# Side-chain replacements in a minibinder against coiled-coil domain-containing protein 103

The binder covered a helical, alanine-rich surface, edged with acidic residues, on coiled-coil domain-containing protein 103 from Tetraselmis sp. GSL018. All structures and outcomes described here were computed rather than measured, and real binding may differ.

Target sequence, possibly a single domain: MVPAWEFAADGRKRAPTQFSGGESALCSSAPREKPSSAGDFEREWRRNCKSANEKYGYLRLCGPELLKALFKVEVSAGVLSGILQAVDEAWLTFAAAADEGAGGSALEEADFVARALESIAASGRFSLTVRLVGADGKRAAGRILGNLEAAVAAAEAQRGGGLEDEQGAAPPPRSGASLTAENLSSLRKLYNV

Starting binder, 63 residues: MSIARRIRTARLAIRFRRNLYDRLREASDGSAAGLRRLARVKRRLDRQNMRAIRRVRRAIRAQ

Predicted starting complex, target first:
């Protein structure tokens, strides 16, 4: 049975901006560029990334390798606290959006988060800086890592121990993946949570 | 693997899938197509949760 509401008379109603053909990059201001330095990152972060989603998107644009290079010498406590809070607020929304179209994509988002935390923790003097992120930064780190552990558990449950193994192997982690129980335990120690 | 670890793993996996579903629900536009997609995802996640539960039950019976 196909109820009339399934294709309301306006089934083709569009509400795009009139100047766009649907492509998001063409409808927005100039695309955000990867930073050349920690100073460029911090300037863009502070001035132009207003929401947690924008901040998290900027971290995604940078990627874990660039983040490691940018903060090789150090990361300030303020920037670190802001990163932790933005990731905590936004990453599950991005993971959920990725997962709705294809199974397993949420786990790739979790892997990115783990790799980003690992890259930032490799910064100089990190053991000192992480102690200065304040209660909000510490809470965010604990919540991120708890949710990453849940993601690992979901991946393990999907692979199964018995009958699910007979139905096929779970997708392997991506090359260089950090989403393992051992790595998350190490990250908890590094982030003092 | 111990039974306690299997139970903890199942509980964490169920929590993660619930969190993902809640975020998809919040992002939904309420359209008929969006609602059908949410229903499909929920059925998939529920099946995964039930498989995790059955695996724990089987391990308990095997002790």
């Amino acid at each position: 049975m196909v109820p009339a509401w399934e294709f309301a008379a306006d089934g083709r109603k569009r509400a795009p901006t009139q100047f766009s053909g649907g492509e998001s990059a063409l409808c927005s201001s100039a695309p955000r560029e990867k930073p050349s330095s920690a100073g460029d990152f911090e300037r863009e972060w502070r001035r132009n990334c207003k929401s947690a989603n924008e901040k998290y998107g900027y971290l995604r644009l940078c990627g874990p390798e660039l983040l490691k290079a940018l903060f090789k010498v150090e990361v300030s406590a303020g920037v670190l606290s802001g990163i932790l809070q933005a990731v905590d607020e936004a990453w599950l929304t991005f993971a959920a959006a990725a997962d709705e179209g294809a199974g397993g994509s949420a786990l790739e988002e979790a892997d990115f988060v783990a790799r980003a935390l690992e890259s930032i923790a490799a910064s100089g003097r990190f053991s000192l800086t992480v102690r200065l992120v304040g209660a909000d930064g510490k809470r965010a780190a604990g919540r991120i890592l708890g949710n990453l552990e849940a993601a690992v558990a979901a991946a393990e449950a999907q692979r199964g121990g018995g009958l699910e193994d007979e139905q096929g192997a779970a997708p392997p982690p991506r090359s260089g993946a950090s989403l393992t129980a051992e790595n998350l335990s190490s990250l908890r120690k590094l982030y003092n949570v | 693997m111990s039974i306690a670890r299997r139970i903890r793993t199942a509980r964490l996996a169920i929590r993660f899938r619930r969190n993902l579903y809640d975020r998809l629900r919040e992002a939904s536009d309420g359209s008929a197509a969006g609602l059908r997609r949410l229903a499909r995802v929920k059925r998939r996640l529920d099946r995964q949760n039930m498989r995790a539960i059955r695996r724990v039950r089987r391990a308990i019976r095997a002790q």

The binder's first helix laid L12, A13, F16 and L20 across the target's alanines, while its second helix paired R37 and R44 with target E100 and D99. Each candidate was made from, and compared with, the best design so far, called the parent. All replacements were in the binder.

## L12Y+F16L

Predicted affinity for L12Y+F16L was severely compromised. In the parent, L12 lay against target A150 and A153, and F16 spanned target L92, A106, A150, A151 and A154. The candidate could not be placed reliably. Tyrosine may have crowded one site or leucine underfilled the other, but the effects were not separated.

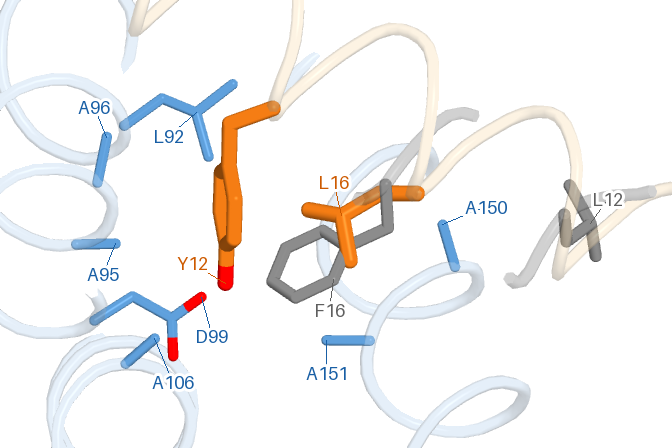
L12Y+F16L near target L92, A106, A150 and A151, with old side chains gray, new ones orange and target residues blue. Throughout, dashed lines are the polar contacts of just the one model drawn; only those that persist from model to model count as bonds in the text.

## N19L+A27R

Modelled binding with N19L+A27R improved. N19 had only grazed target L92 and N147, whereas leucine settled against both. A27 had made no lasting contact, but arginine reached target T93 and A97. The added packing probably outweighed the loss of binder R55's hydrogen bond to the target A157 backbone. Both replacements were carried forward, with neither separately credited.

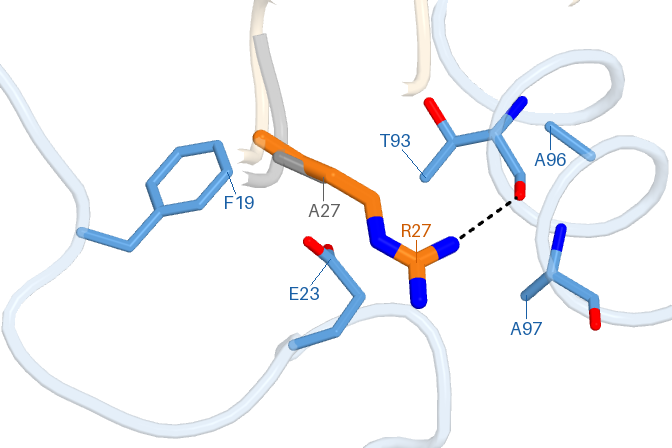
A27R near target E23, T93 and A97, with the old binder overlaid on the new pose.

## L12A+R51K

L12A+R51K was expected to weaken the complex greatly. Alanine gave up leucine's packing on target A150 and A153 and merely brushed A154, while K51 lost arginine's faint contact with target G161. The binder shifted: R27 gained target E89, but T9 and L20 lost packing, and R15 lost its hydrogen bond to the target G146 backbone. Alanine may have been too small to keep the helix seated.

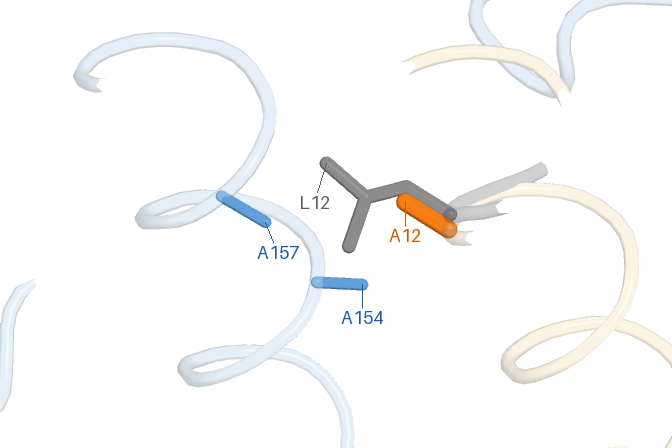
L12A near target A154 and A157, with the old binder overlaid on the new pose.

## L12A+R55V

Introduced into the parent, L12A+R55V gave a lower predicted affinity. A12 only skimmed target A150 and A153, and V55 lost arginine's light contacts around target G160. In the altered pose, binder R27 formed a salt bridge with target E89, but R15's backbone bond and L19's packing on target L92 disappeared. This again suggested a need for leucine's bulk at position 12.

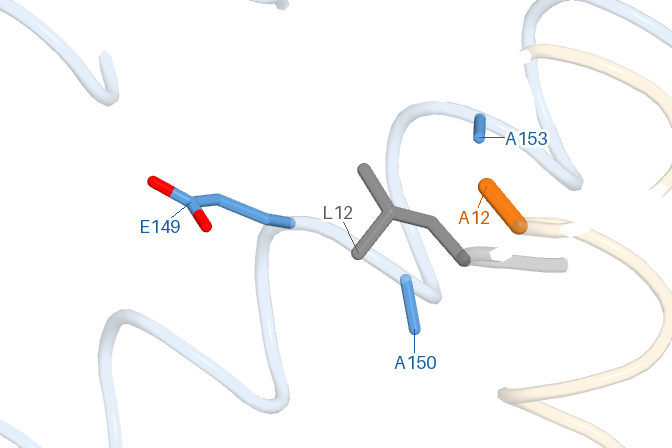
L12A beside target E149, A150 and A153.

## R27V

Predicted affinity for R27V was compromised. Arginine had rested on target T93 and A97, while the short, branched valine scarcely reached T93, and the binder moved. Reach appeared to matter at this end of the first helix.

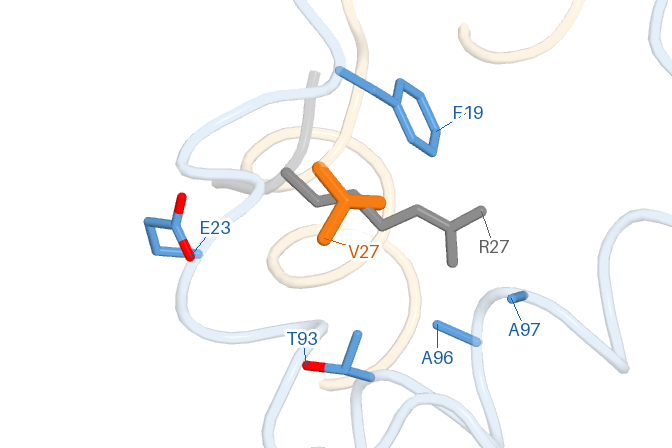
R27V beside target E23, T93 and A97.

## R37H+R51Y

Computed binding with R37H+R51Y worsened. H37 still touched target E100 but lost arginine's salt bridge, a plausible cost of a shorter, mostly neutral side chain. Y51 found no stable partner, and binder L12 slipped off target A150, so position 37 may not have been solely responsible.

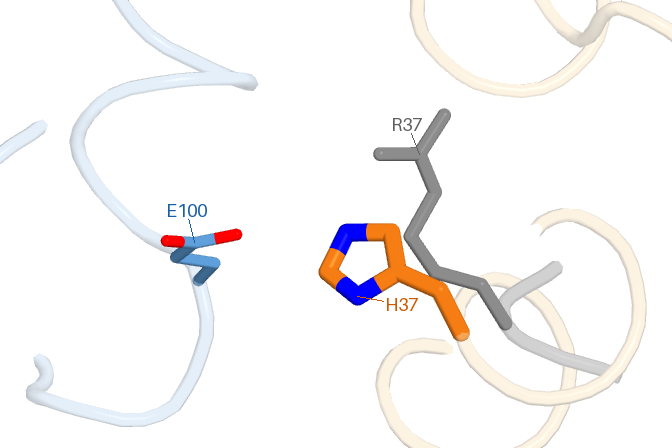
R37H beside target E100.

## L12H

L12H was expected to weaken the complex sharply. No dependable pose remained once the leucine covering target A150 and A153 was replaced. A rigid, polar ring was probably a poor match for those methyl groups.

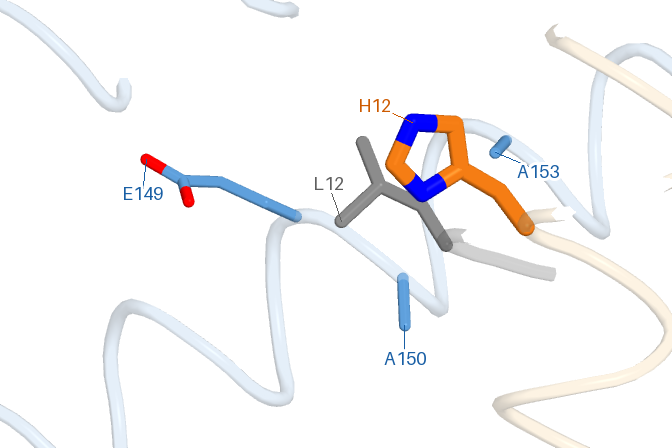
L12H beside target E149, A150 and A153.

## A13N+R27K

Placed in the binder, A13N+R27K gave a far lower modelled affinity. A13 had sat against target A154, and R27 against target T93 and A97, but the candidate's placement was too uncertain to assign contacts. Asparagine may not have fitted the close alanine-to-alanine contact, although lysine could also have contributed despite keeping the charge.

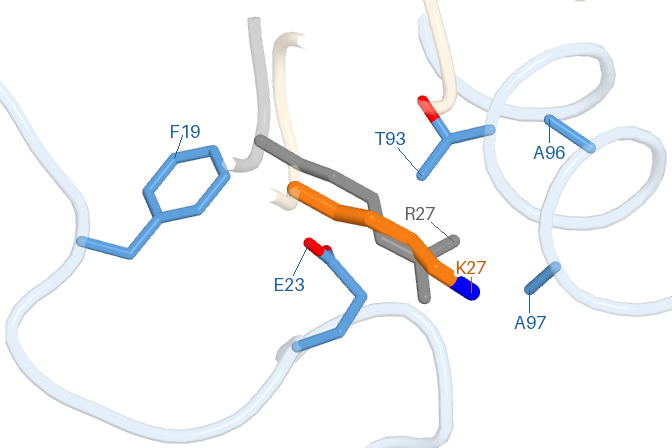
R27K near target E23, T93 and A97, with the candidate overlaid on the parent's pose.

## R23F+R51E

Predicted affinity for R23F+R51E fell steeply. R23 had lain along target L92 and T93, close to the like charge of target R143, and R51 had grazed target G161. No trustworthy pose emerged. Phenylalanine may have fitted poorly, or glutamate may have been unwelcome near an acidic surface.

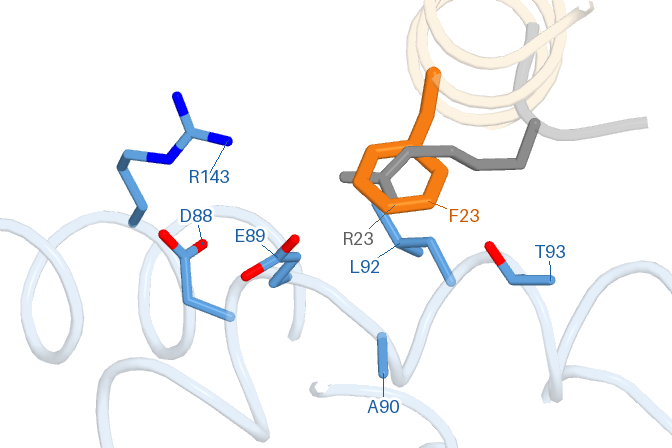
R23F among target E89, L92, T93 and R143.

## N49D

Modelled binding with N49D held about level. Neither asparagine nor aspartate engaged the target from this second-helix position, which probably explained why the new charge was tolerated. The replacement was not kept.

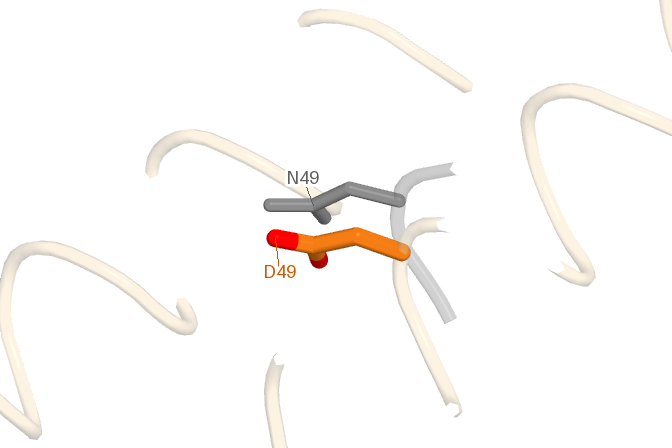
N49D, with no target residue close enough to be drawn.

## L12R

L12R was expected to leave the complex much weaker. Arginine retained leucine's contact with target A153 but not A150. The binder shifted, losing R15's bond to target G146 and L19's packing on target L92. A long, charged side chain apparently could not reproduce leucine's compact, nonpolar fit.

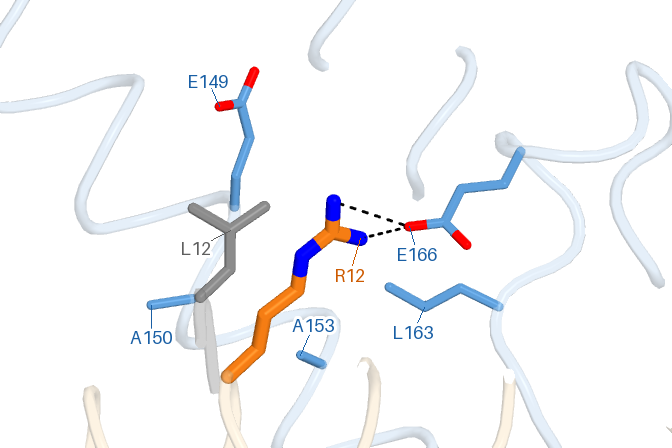
L12R near target E149, A150, A153 and E166.

## R37A

Introduced alone, R37A reduced the predicted affinity. Both the packing and the salt bridge with target E100 vanished, the pose changed, and binder R23 left target T93. This single replacement supported the idea that a long, positive side chain helped secure the second helix.

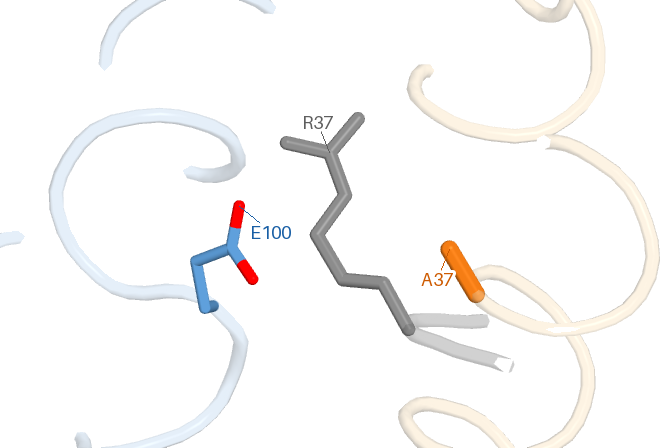
R37A beside target E100.

## R23N

Computed affinity for R23N was compromised. Asparagine kept the contacts with target L92 and T93, added a hydrogen bond to T93 and removed the like charge near target R143. Binder R44 also gained a bond to the target D99 backbone. However, the binder moved and L19 came off target L92, which may have cost more than the polar gains returned.

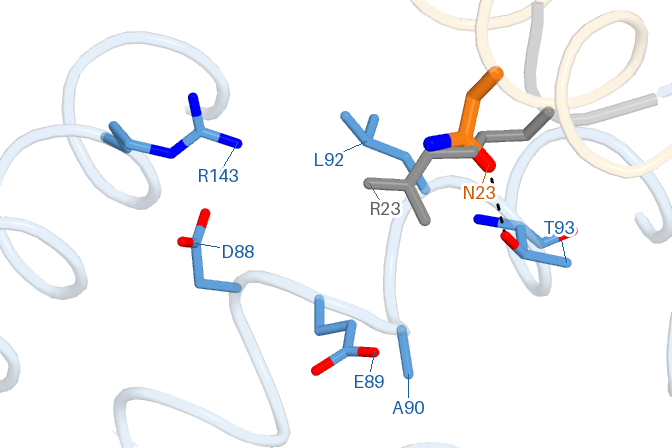
R23N among target E89, L92, T93 and R143.

## L12F+R37S

Predicted binding with L12F+R37S worsened greatly. The candidate replaced both the leucine on target A150 and A153 and the arginine paired with target E100, and it had no reliable pose. Both positions had already been sensitive alone, so either replacement could have contributed.

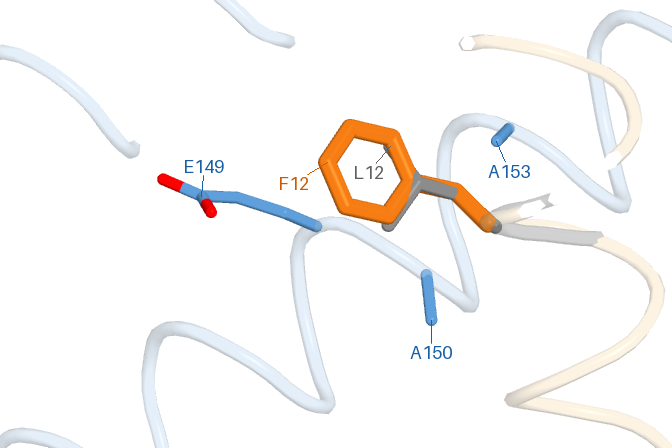
L12F near target E149, A150 and A153, with the candidate overlaid on the parent's pose.

## L20M+R55G

L20M+R55G was expected to weaken the complex severely. Methionine kept leucine's contacts with target A96 and A106 but missed A95, and glycine lost R55's glancing contacts. As the binder shifted, F16 gained target L92 and R15 lost its bond to target G146. Altered packing, or glycine's tendency to loosen a helix, could have been responsible.

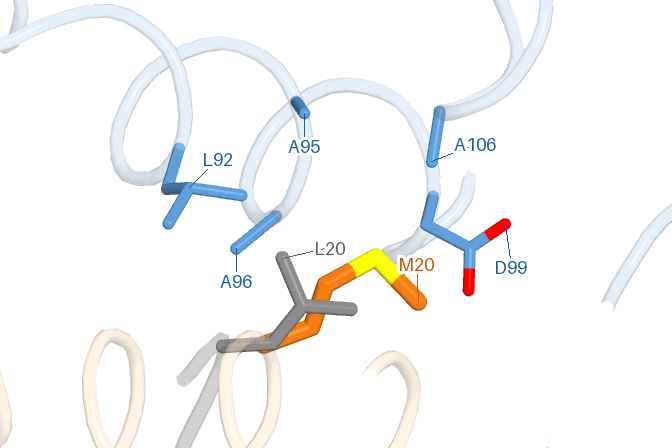
L20M among target A95, A96, D99 and A106.

## R17N+S28T

Introduced into the parent, R17N+S28T gave an improved predicted affinity. R17 had only brushed target A154 and A157, and neither N17 nor either residue at loop position 28 made persistent contact. Elsewhere, binder R44 and R55 gained hydrogen bonds to the backbone of target D99 and A157, respectively, and R55 settled on target G160, although L24 left target A96. The benefit seemed indirect, as the replaced residues' own contacts did not explain it. This candidate became the parent.

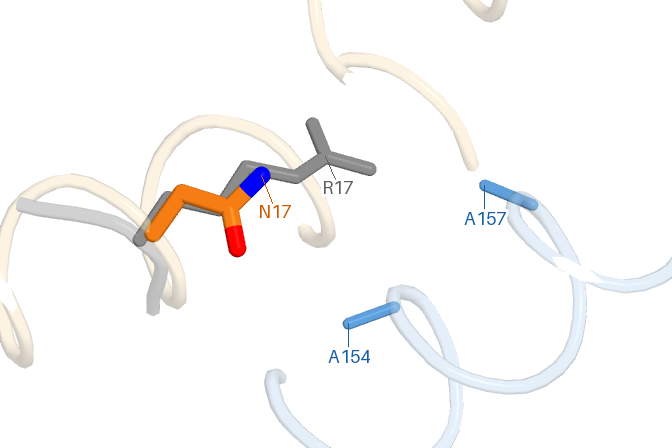
R17N beside target A154 and A157.

## L45H

Predicted affinity for L45H was greatly improved. Leucine had hardly met target D99, whereas histidine formed a hydrogen bond with it, and binder L20 now also lay against that aspartate. A polar partner probably suited this acidic edge better than a hydrocarbon did. The replacement was carried forward.

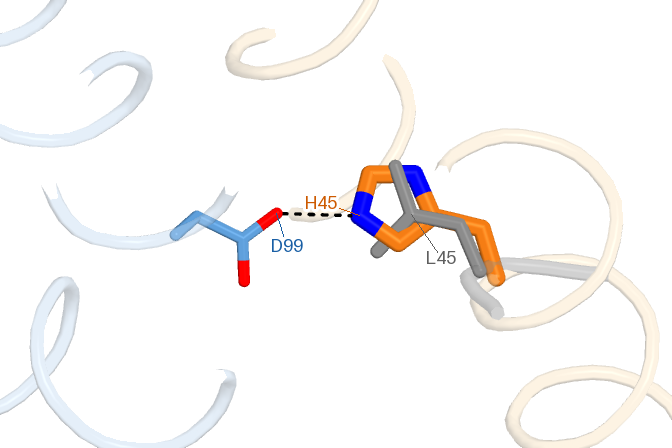
L45H beside target D99.

## T9E+L20R

Modelled binding with T9E+L20R worsened drastically. T9 had touched target A153, and L20 had nestled among target A95, A96, D99 and A106. The candidate had no credible placement. Both replacements put charge onto largely nonpolar contacts, a likely penalty that could not be apportioned between them.

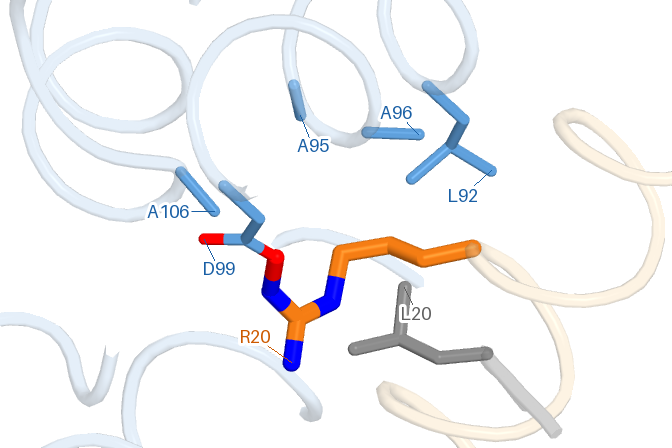
L20R among target A95, A96, D99 and A106.

## The resulting design and the target's preferences

The best design carried N19L+A27R, R17N+S28T and L45H, and was predicted to bind far better than the start, with a confidently modelled interface.

Final sequence: MSIARRIRTARLAIRFNRLLYDRLRERTDGSAAGLRRLARVKRRHDRQNMRAIRRVRRAIRAQ

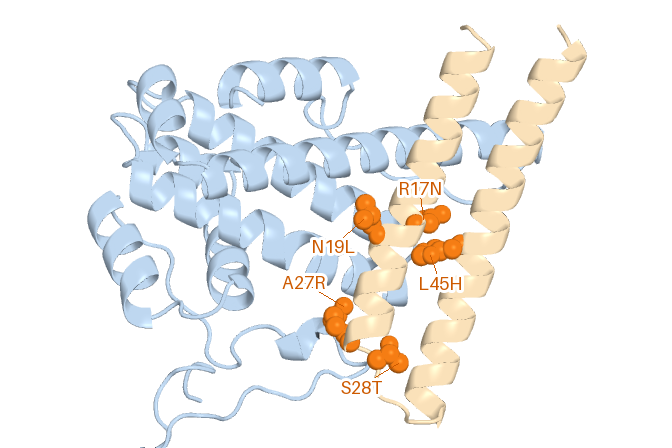
The final complex, with the target pale blue, the binder pale orange and side chains that differ from the start as orange spheres.

The predictions favored a nonpolar core on the binder's first helix: L12 and A13 against the target patch of A150, A153 and A154, F16 between target W91, A106 and that patch, L19 on target L92, and L20 around target A95 and A96. The evidence was strongest for leucine at position 12, where every candidate with a smaller, aromatic or charged residue fared worse. The other core positions were changed only in pairs.

Around the core, the predictions favored long arginines and a well-placed hydrogen-bonding group. Binder R23 and R27 lay on target T93, with R27 also forming a salt bridge to target E23 in the final complex. Binder R37 paired with target E100, and H45 joined R44 at target D99. Binder R55 bonded to the target backbone and R58 paired with target E164, though neither was tested alone.

The predictions argued against putting charge or polar bulk on the alanine patches and against shortening the arginines at positions 23, 27 and 37. A new hydrogen bond or salt bridge was not enough when the binder shifted and lost core packing.